Engineer: The target is a hemerythrin domain-containing protein from Alphaproteobacteria, possibly a single domain of it.

Target sequence: MDSARLIDHIESRYHHAHRRALPELIALSRKVEAVHRDHPKVPAGLAVVLQRMEEELESHMIEEEKHLFPAMRQQASQALDAPILNLRHQHDDHGALLRQVETLTEEFSPPEGACNSWRALYVGTAQLAEDLMQHIHLENNILFPRFAATEHVA

Starting minibinder: MSYKDEALRILLFLRIDEDDDPEDLLAFFDFLLERAMGSRGRREIRELRRRRGRYRTIRELMRDAIEIIARPLGFTRREKRRLLRKYR

Predicted complex (target, then binder):
């Protein structure tokens, strides 16, 4: 898959999916946390982590969509090493947030007798985690290496 | 983000299920009002709690709740109309 088509895929599949999913999951998490605040397994703090993830992902995706991806589509010979390194660091931060989500949800495992909203929250956060990990994989291991100085030469 | 803006965003994006327990939704509205107004929010929810047995559907409960909470939360007329349209 050429780089322009890969970029189209990342934007339409993953950037779109994250923007669509996160507001709904945040609202659902606020509801579950409020309703079940006295339950010993309530994922207290999950909505805050998801809000942080939404903010960081939006800033990250804007930098890609407005600056990095246009430069890549132009097949510029310009050095993209610094912006790519910065975006790889941001991916590490996204991974750390996903680990917090995993911990808060006990690996996306709703407690026995969980209501439909609670189960839907964990199904949705599991799907978000899978999508984000694949999104990061495509960028870190497939797209970005095509534009790094070392791999560009090789 | 203000507490009014947060509450509006939550309500715009929240998916409801007609199998939801009305008491769970009342607890959720109590949470929204408490964040925005502190303990004063309990007054606003009392009217909704008195009516809880009258609702035939969760959609009816949501519409009535929005009518009651929009003014205390500071929603504009346009914002309230947008929320009510969602639960038509």
């Amino acid at each position: 898959m050429d780089s322009a088509r890969l970029i189209d895929h990342i934007e339409s599949r993953y950037h779109h999916a994250h923007r669509r999913a996160l507001p709904e999951l945040i609202a659902l998490s606020r509801k579950v946390e409020a309703v079940h605040r006295d339950h010993p397994k309530v994922p207290a703090g999950l909505a805050v982590v998801l809000q942080r993830m939404e903010e960081e992902l939006e800033s990250h995706m804007i930098e890609e969509e407005k600056h990095l991806f246009p430069a890549m589509r132009q097949q510029a010979s310009q050095a993209l090493d610094a912006p790519i390194l910065n975006l790889r660091h941001q991916h590490d931060d996204h991974g750390a947030l996903l680990r917090q989500v995993e911990t808060l949800t006990e690996e996306f495992s709703p407690p026995e007798g969980a209501c439909n909203s609670w189960r839907a929250l964990y199904v949705g956060t599991a799907q978000l985690a899978e999508d984000l990990m694949q999104h990061i994989h495509l960028e870190n291991n497939i797209l970005f290496p095509r534009f790094a100085a070392t791999e560009h030469v090789a | 983000m203000s507490y009014k803006d947060e509450a509006l965003r939550i309500l715009l994006f929240l998916r409801i299920d007609e199998d939801d327990d009305p008491e769970d939704l009342l607890a959720f509205f109590d949470f929204l009002l408490e964040r925005a107004m502190g303990s004063r929010g309990r007054r606003e929810i009392r009217e909704l709690r008195r009516r809880r047995g009258r609702y035939r559907t969760i959609r009816e409960l949501m519409r009535d709740a929005i009518e009651i909470i929009a003014r205390p939360l500071g929603f504009t007329r346009r914002e309230k109309r947008r929320l009510l349209r969602k639960y038509r």

Analyst: All structures and effects on binding here are computed predictions, not measurements.

Engineer: True or false: changing the binder's glutamate 6 to lysine and arginine 9 to methionine costs it binding.

Analyst: True, predicted binding falls far below the template, our best design so far. In its first helix, Glu6 forms a salt bridge with target Arg30, while Arg9 pairs with target Glu54 and rests on Pro23. The variant gives up both charge pairs and has no reliable pose.

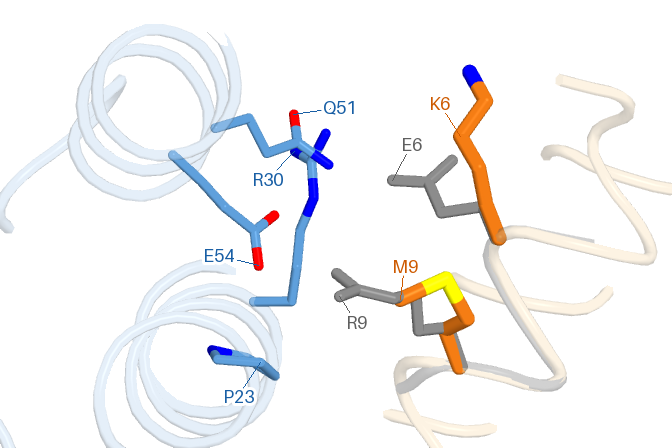
Glutamate 6 to lysine and arginine 9 to methionine, overlaid on the template pose near target Pro23, Arg30 and Glu54, with old side chains gray, new ones orange and target residues blue. Each close-up shows one of several predicted models, with close polar atoms joined by dashes; the text counts only contacts that most of the models share.

Engineer: Would glutamate 6 to glutamine with arginine 15 to isoleucine bind less well than the template?

Analyst: Yes, far less well in the prediction, with no dependable placement. Glutamine lacks the charge to pair with target Arg30, and isoleucine cannot replace loop residue Arg15's salt bridge to target Glu24. Either could be responsible.

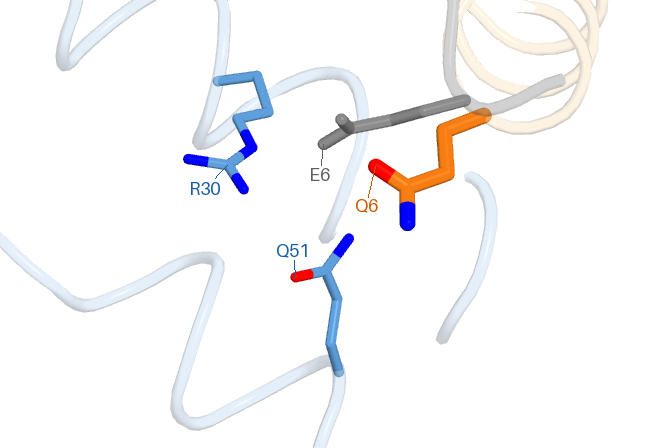
Glutamate 6 to glutamine, overlaid on the template pose near target Arg30 and Gln51.

Engineer: Explain what phenylalanine 13 to asparagine does to binding.

Analyst: It severely impairs predicted binding, leaving the pose uncertain. Phe13, in the first helix, lies against target Pro23 and Glu24. A small polar amide is probably a poor replacement for that broad, nonpolar ring.

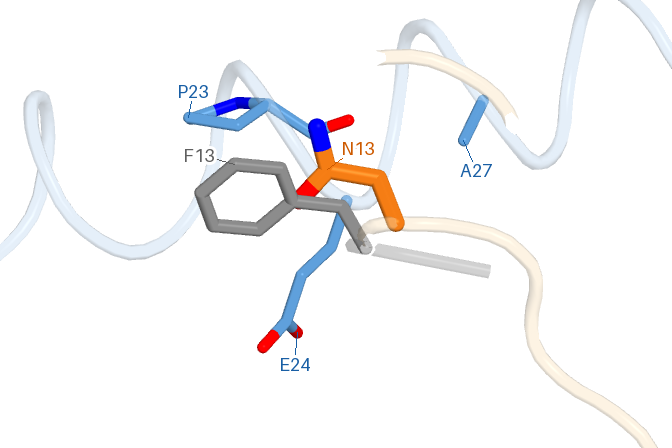
Phenylalanine 13 to asparagine, overlaid on the template pose near target Pro23, Glu24 and Ala27.

Engineer: How does aspartate 17 to lysine with phenylalanine 31 to tryptophan fare?

Analyst: It is predicted to fare far worse, without a trustworthy pose. Loop residue Asp17 only grazes target Asn116, whereas Phe31, in the second helix, packs against target Arg30 and Ala34. Tryptophan may be too bulky, but the charge reversal could also matter.

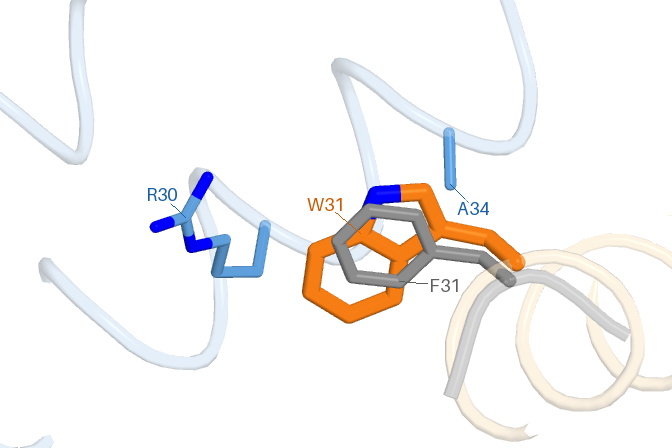
Phenylalanine 31 to tryptophan, overlaid on the template pose near target Arg30 and Ala34.

Engineer: True or false: glutamate 6 to lysine alone costs binding.

Analyst: True, the predicted loss is large, and no clear pose emerges. This substitution is therefore damaging by itself, presumably because it removes target Arg30's negative partner and puts a positive charge there instead.

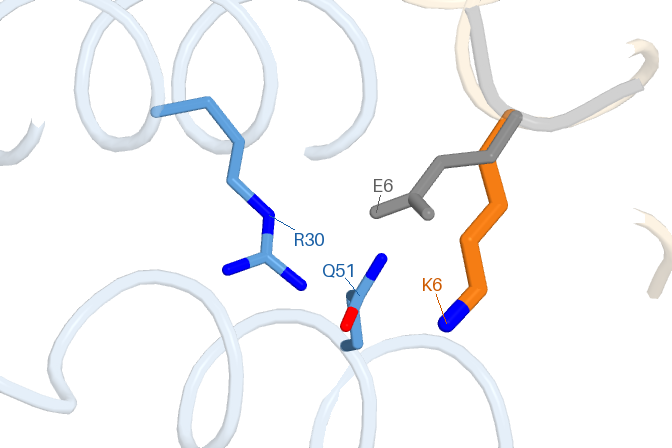
Glutamate 6 to lysine, overlaid on the template pose near target Arg30 and Gln51.

Engineer: Would phenylalanine 13 to methionine with leucine 25 to aspartate bind less well?

Analyst: Yes, it is expected to. Met13 keeps target Pro23 but loses Glu24. In the second helix, Leu25 only brushes target Lys31, while Asp25 forms a salt bridge with it. Binder Asp19 and Asp20 also gain hydrogen bonds to target Asn116 and Ser117, respectively. However, binder Arg9 and Phe31 lose their packing on target Pro23 and Arg30, which may outweigh the polar gains.

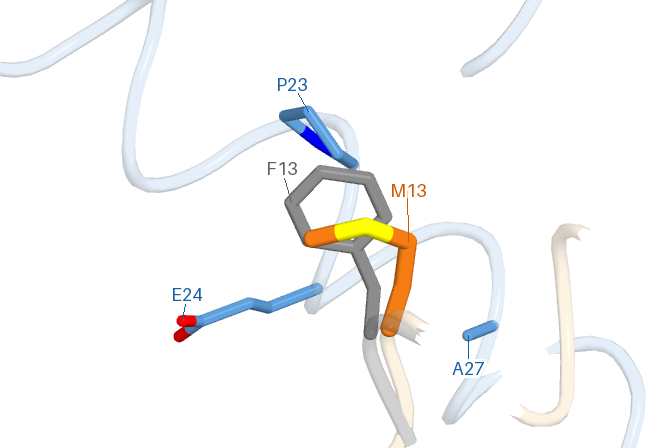
Phenylalanine 13 to methionine, near target Pro23, Glu24 and Ala27.

Engineer: What does arginine 9 to tyrosine do?

Analyst: It sharply weakens modelled binding. Tyr9 packs against target Pro23 and Ile26, but offers Glu54 a neutral hydrogen bond in place of a salt bridge. Binder Phe28 and Phe31 also come away from target Arg30. The ring's local fit apparently cannot compensate.

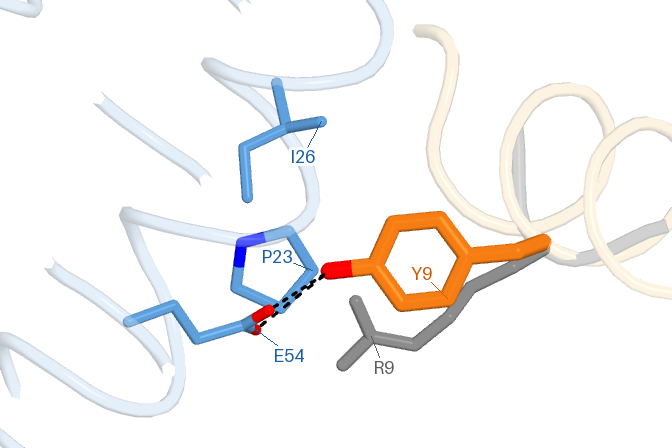
Arginine 9 to tyrosine, near target Pro23, Ile26 and Glu54.

Engineer: Briefly, how does aspartate 24 to serine compare with the template?

Analyst: It is predicted to be far worse, with no settled pose. Asp24, in the second helix, sits against target Val35. Serine is shorter and uncharged, but that modest contact hardly explains so large a loss.

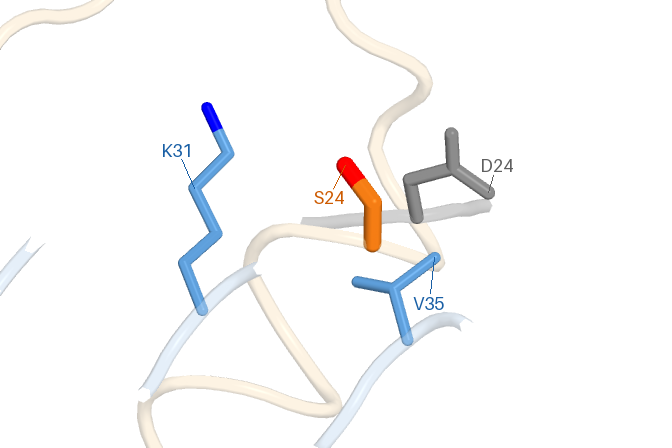
Aspartate 24 to serine, near target Lys31 and Val35.

Engineer: True or false: arginine 9 to histidine with aspartate 19 to histidine costs binding.

Analyst: True, computed binding drops steeply and the placement is unreliable. Histidine lacks arginine's reach and dependable charge, so it probably serves target Glu54 poorly. Loop residue Asp19 has no steady target contact in the template, though its substitution may contribute.

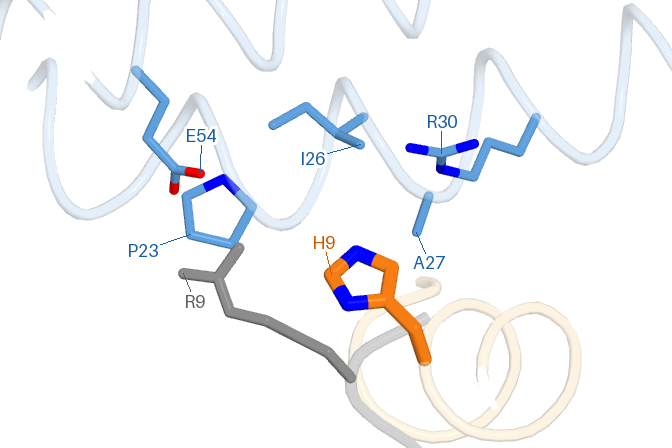
Arginine 9 to histidine, near target Pro23, Arg30 and Glu54.

Engineer: Would glutamate 34 to glutamine bind less well?

Analyst: Yes, far less well by prediction, and the binder shifts. Glu34, in the second helix, lightly touches target Arg37, while Gln34 ends up grazing target Glu24. The negative charge may help orient the binder, but such faint contacts leave the cause unclear.

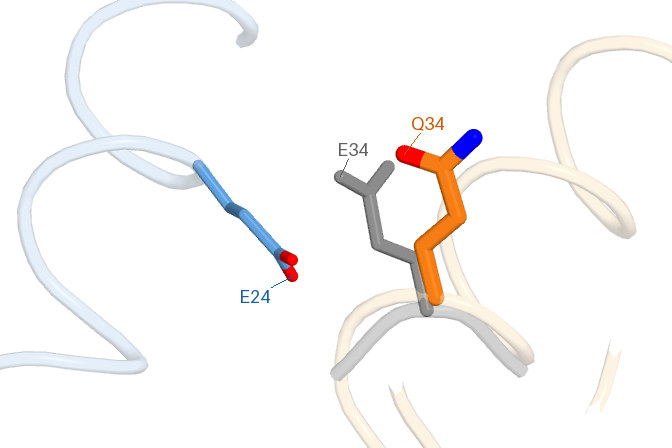
Glutamate 34 to glutamine near target Glu24, with the old binder overlaid on the new pose.

Engineer: Explain the effect of arginine 9 to serine with aspartate 20 to alanine.

Analyst: They greatly impair predicted binding, and no convincing pose remains. Serine cannot replace Arg9's salt bridge to target Glu54, nor alanine the one from loop residue Asp20 to target Lys31. Their shares of the loss cannot be separated.

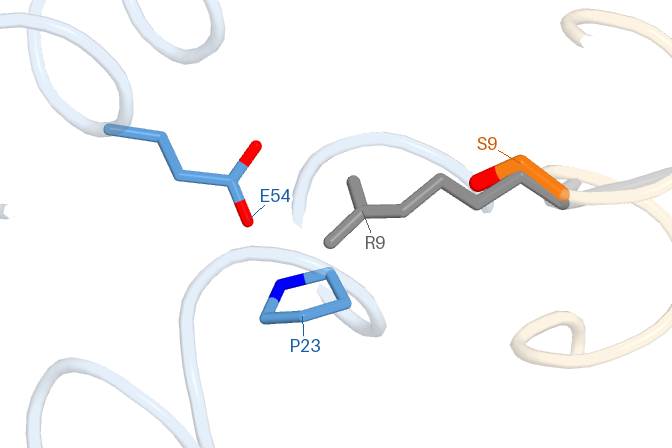
Arginine 9 to serine, overlaid on the template pose near target Pro23 and Glu54.

Engineer: How does arginine 9 to glutamate with alanine 65 to phenylalanine fare?

Analyst: Worse, according to the prediction. Glu9 loses hold of target Pro23 and Glu54, plausibly repelled by the latter. Position 65, in the fourth helix, makes no steady target contact either way. The contacts do not explain why this loss is milder than with tyrosine at 9.

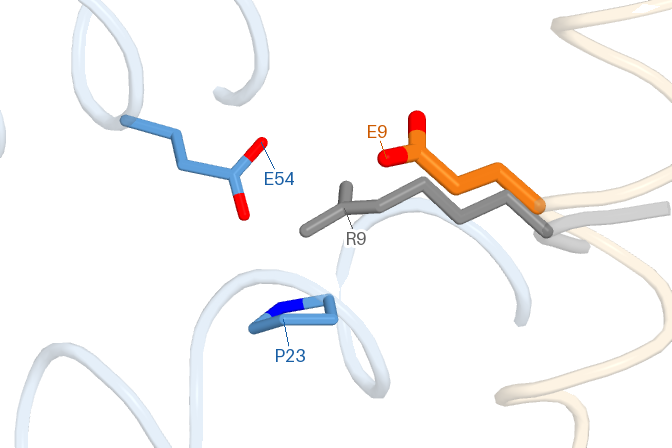
Arginine 9 to glutamate, near target Pro23 and Glu54.

Engineer: True or false: leucine 25 to isoleucine with phenylalanine 31 to leucine costs binding.

Analyst: True, predicted binding declines. Ile25 just skims target Lys31, as Leu25 does. Leu31 keeps target Ala34 and picks up Arg37 but loses Arg30. A flat ring may suit that arginine better, though neither substitution is isolated.

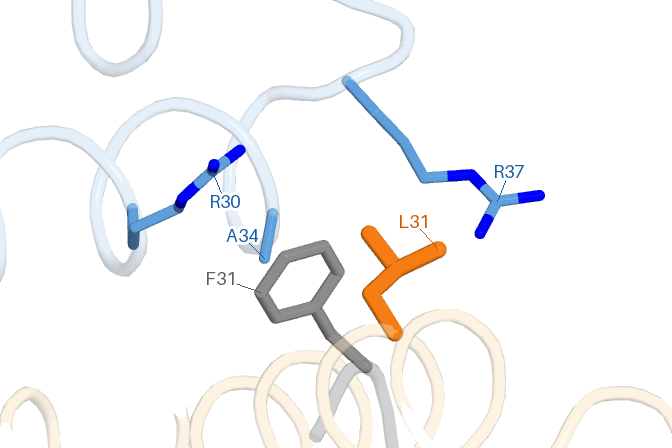
Phenylalanine 31 to leucine, near target Arg30, Ala34 and Arg37.

Engineer: Would aspartate 64 to alanine bind less well?

Analyst: No, it is predicted to bind better, and it becomes the template. Position 64, in the fourth helix, has no steady target contact before or after, though binder Arg15 gains packing on target Glu24. Alanine favors helices and may steady the fold, but the contacts give no direct explanation.

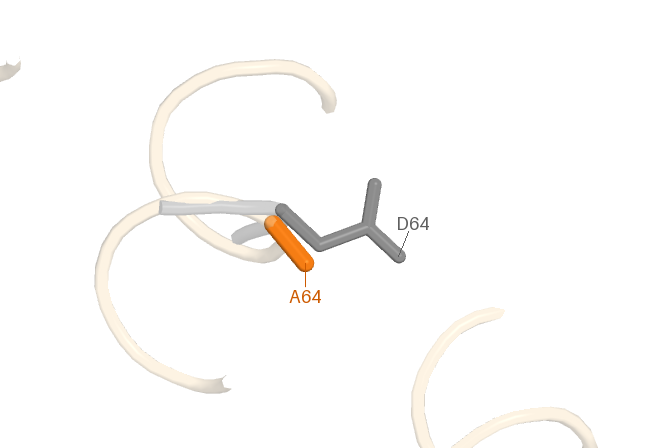
Aspartate 64 to alanine, with no target residue close enough to draw.

Engineer: What do leucine 26 to valine and phenylalanine 28 to leucine do together?

Analyst: They leave predicted binding about unchanged, so the template stays. Both lie in the second helix, where position 26 makes no steady target contact. Leu28 keeps target Lys31 but gives up Arg30. Binder Ala27 gains target Val35, while binder Arg9 leaves target Pro23. These changes may roughly cancel.

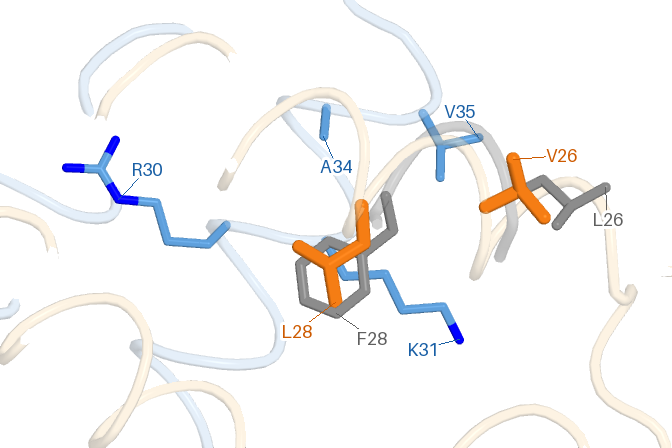
Phenylalanine 28 to leucine and leucine 26 to valine, with target Arg30, Lys31, Ala34 and Val35.

Engineer: How does arginine 15 to proline with arginine 42 to glutamate compare?

Analyst: It fares better in the prediction, and both substitutions join Ala64 in the template. Pro15 loses the salt bridge to target Glu24 and hardly touches it, but neighboring Leu14 gains packing on target Leu28. Proline may stiffen the loop in a useful shape. Position 42, in the third helix, has no steady target contact either way, yet could share the credit.

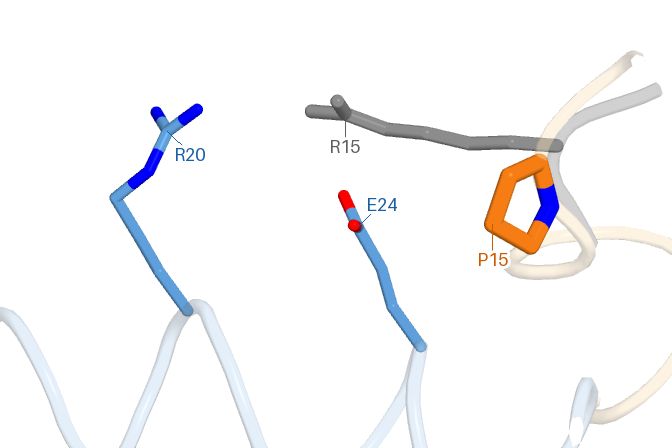
Arginine 15 to proline, near target Arg20 and Glu24.

Engineer: True or false: aspartate 5 to glutamate costs binding.

Analyst: False, modelled binding is retained at about the same level, and the template stays. This first-helix position keeps its charge, and neither side chain steadily contacts the target.

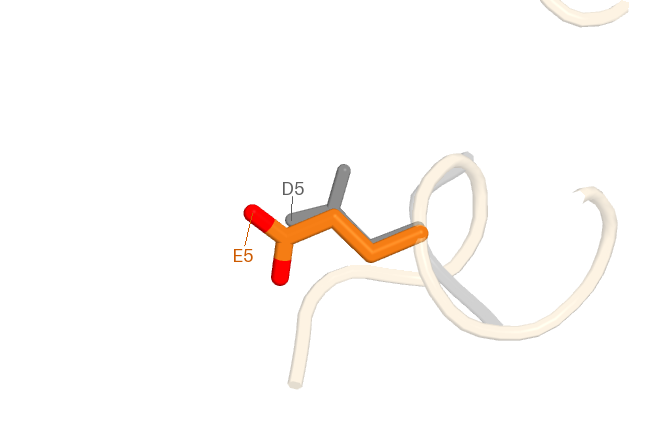
Aspartate 5 to glutamate, with no target residue close enough to draw.

Engineer: Would phenylalanine 13 to asparagine with arginine 78 to glutamate bind less well?

Analyst: Yes, the expected loss is large. Asn13 still meets target Pro23, and binder Glu34 gains a salt bridge to target Arg37. However, binder Glu6, Arg9 and Phe31 lose contacts with target Gln51, Pro23 and Arg30, respectively. Position 78, in the fifth helix, makes no steady target contact. Given its earlier effect alone, Asn13 is the likelier cause.

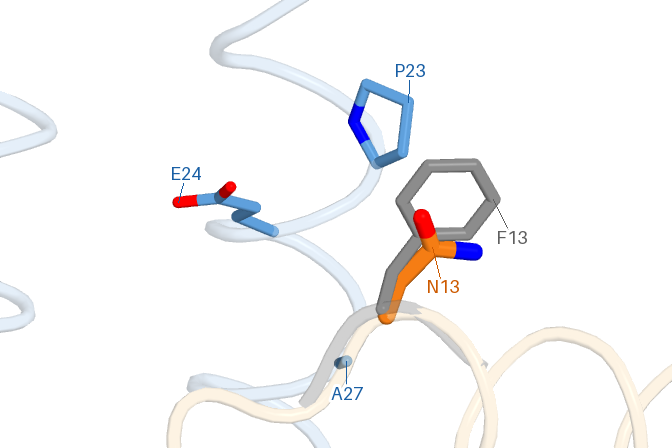
Phenylalanine 13 to asparagine, near target Pro23, Glu24 and Ala27.

Engineer: Which design is best overall?

Analyst: The one combining aspartate 64 to alanine, arginine 15 to proline and arginine 42 to glutamate. It has a confident modelled interface and is predicted to bind far better than the start.

Final sequence: MSYKDEALRILLFLPIDEDDDPEDLLAFFDFLLERAMGSRGEREIRELRRRRGRYRTIRELMRAAIEIIARPLGFTRREKRRLLRKYR

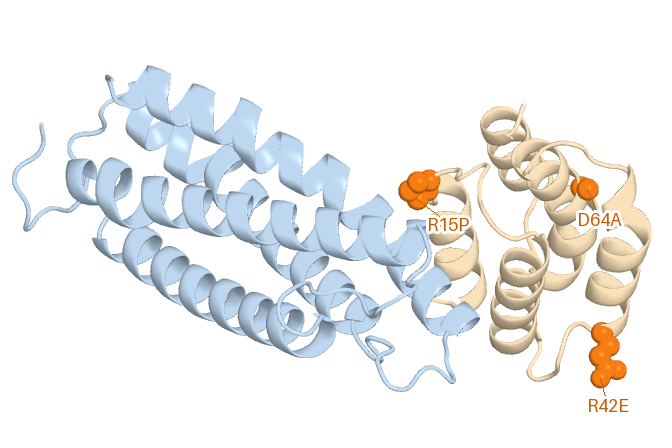
The final complex, with the target pale blue, the binder pale orange and side chains that differ from the start as orange spheres.

Engineer: What does this target want from a binder?

Analyst: The predictions favor nonpolar packing on its helical surface, flanked by complementary charges. Binder Ile10 and Leu14 cover target Ala27, with Leu14 also reaching Leu28 and Lys31. Binder Phe13 covers target Pro23, and Phe31 meets target Arg30 and Ala34. Position 28 seems to accept phenylalanine or leucine against target Lys31.

Among charged residues, they favor binder Glu6 for target Arg30 and Gln51, Arg9 for target Glu54, and, less certainly, Asp20 for target Lys31 and Ser117. Binder Asp24 and Glu34 are worth keeping despite their modest contacts, while the salt bridge from position 15 appears dispensable.

They argue against a positive charge at binder position 6, replacing Arg9, a small polar residue at 13, and probably resizing Phe31. New polar contacts are also unlikely to help when the surrounding packing is lost.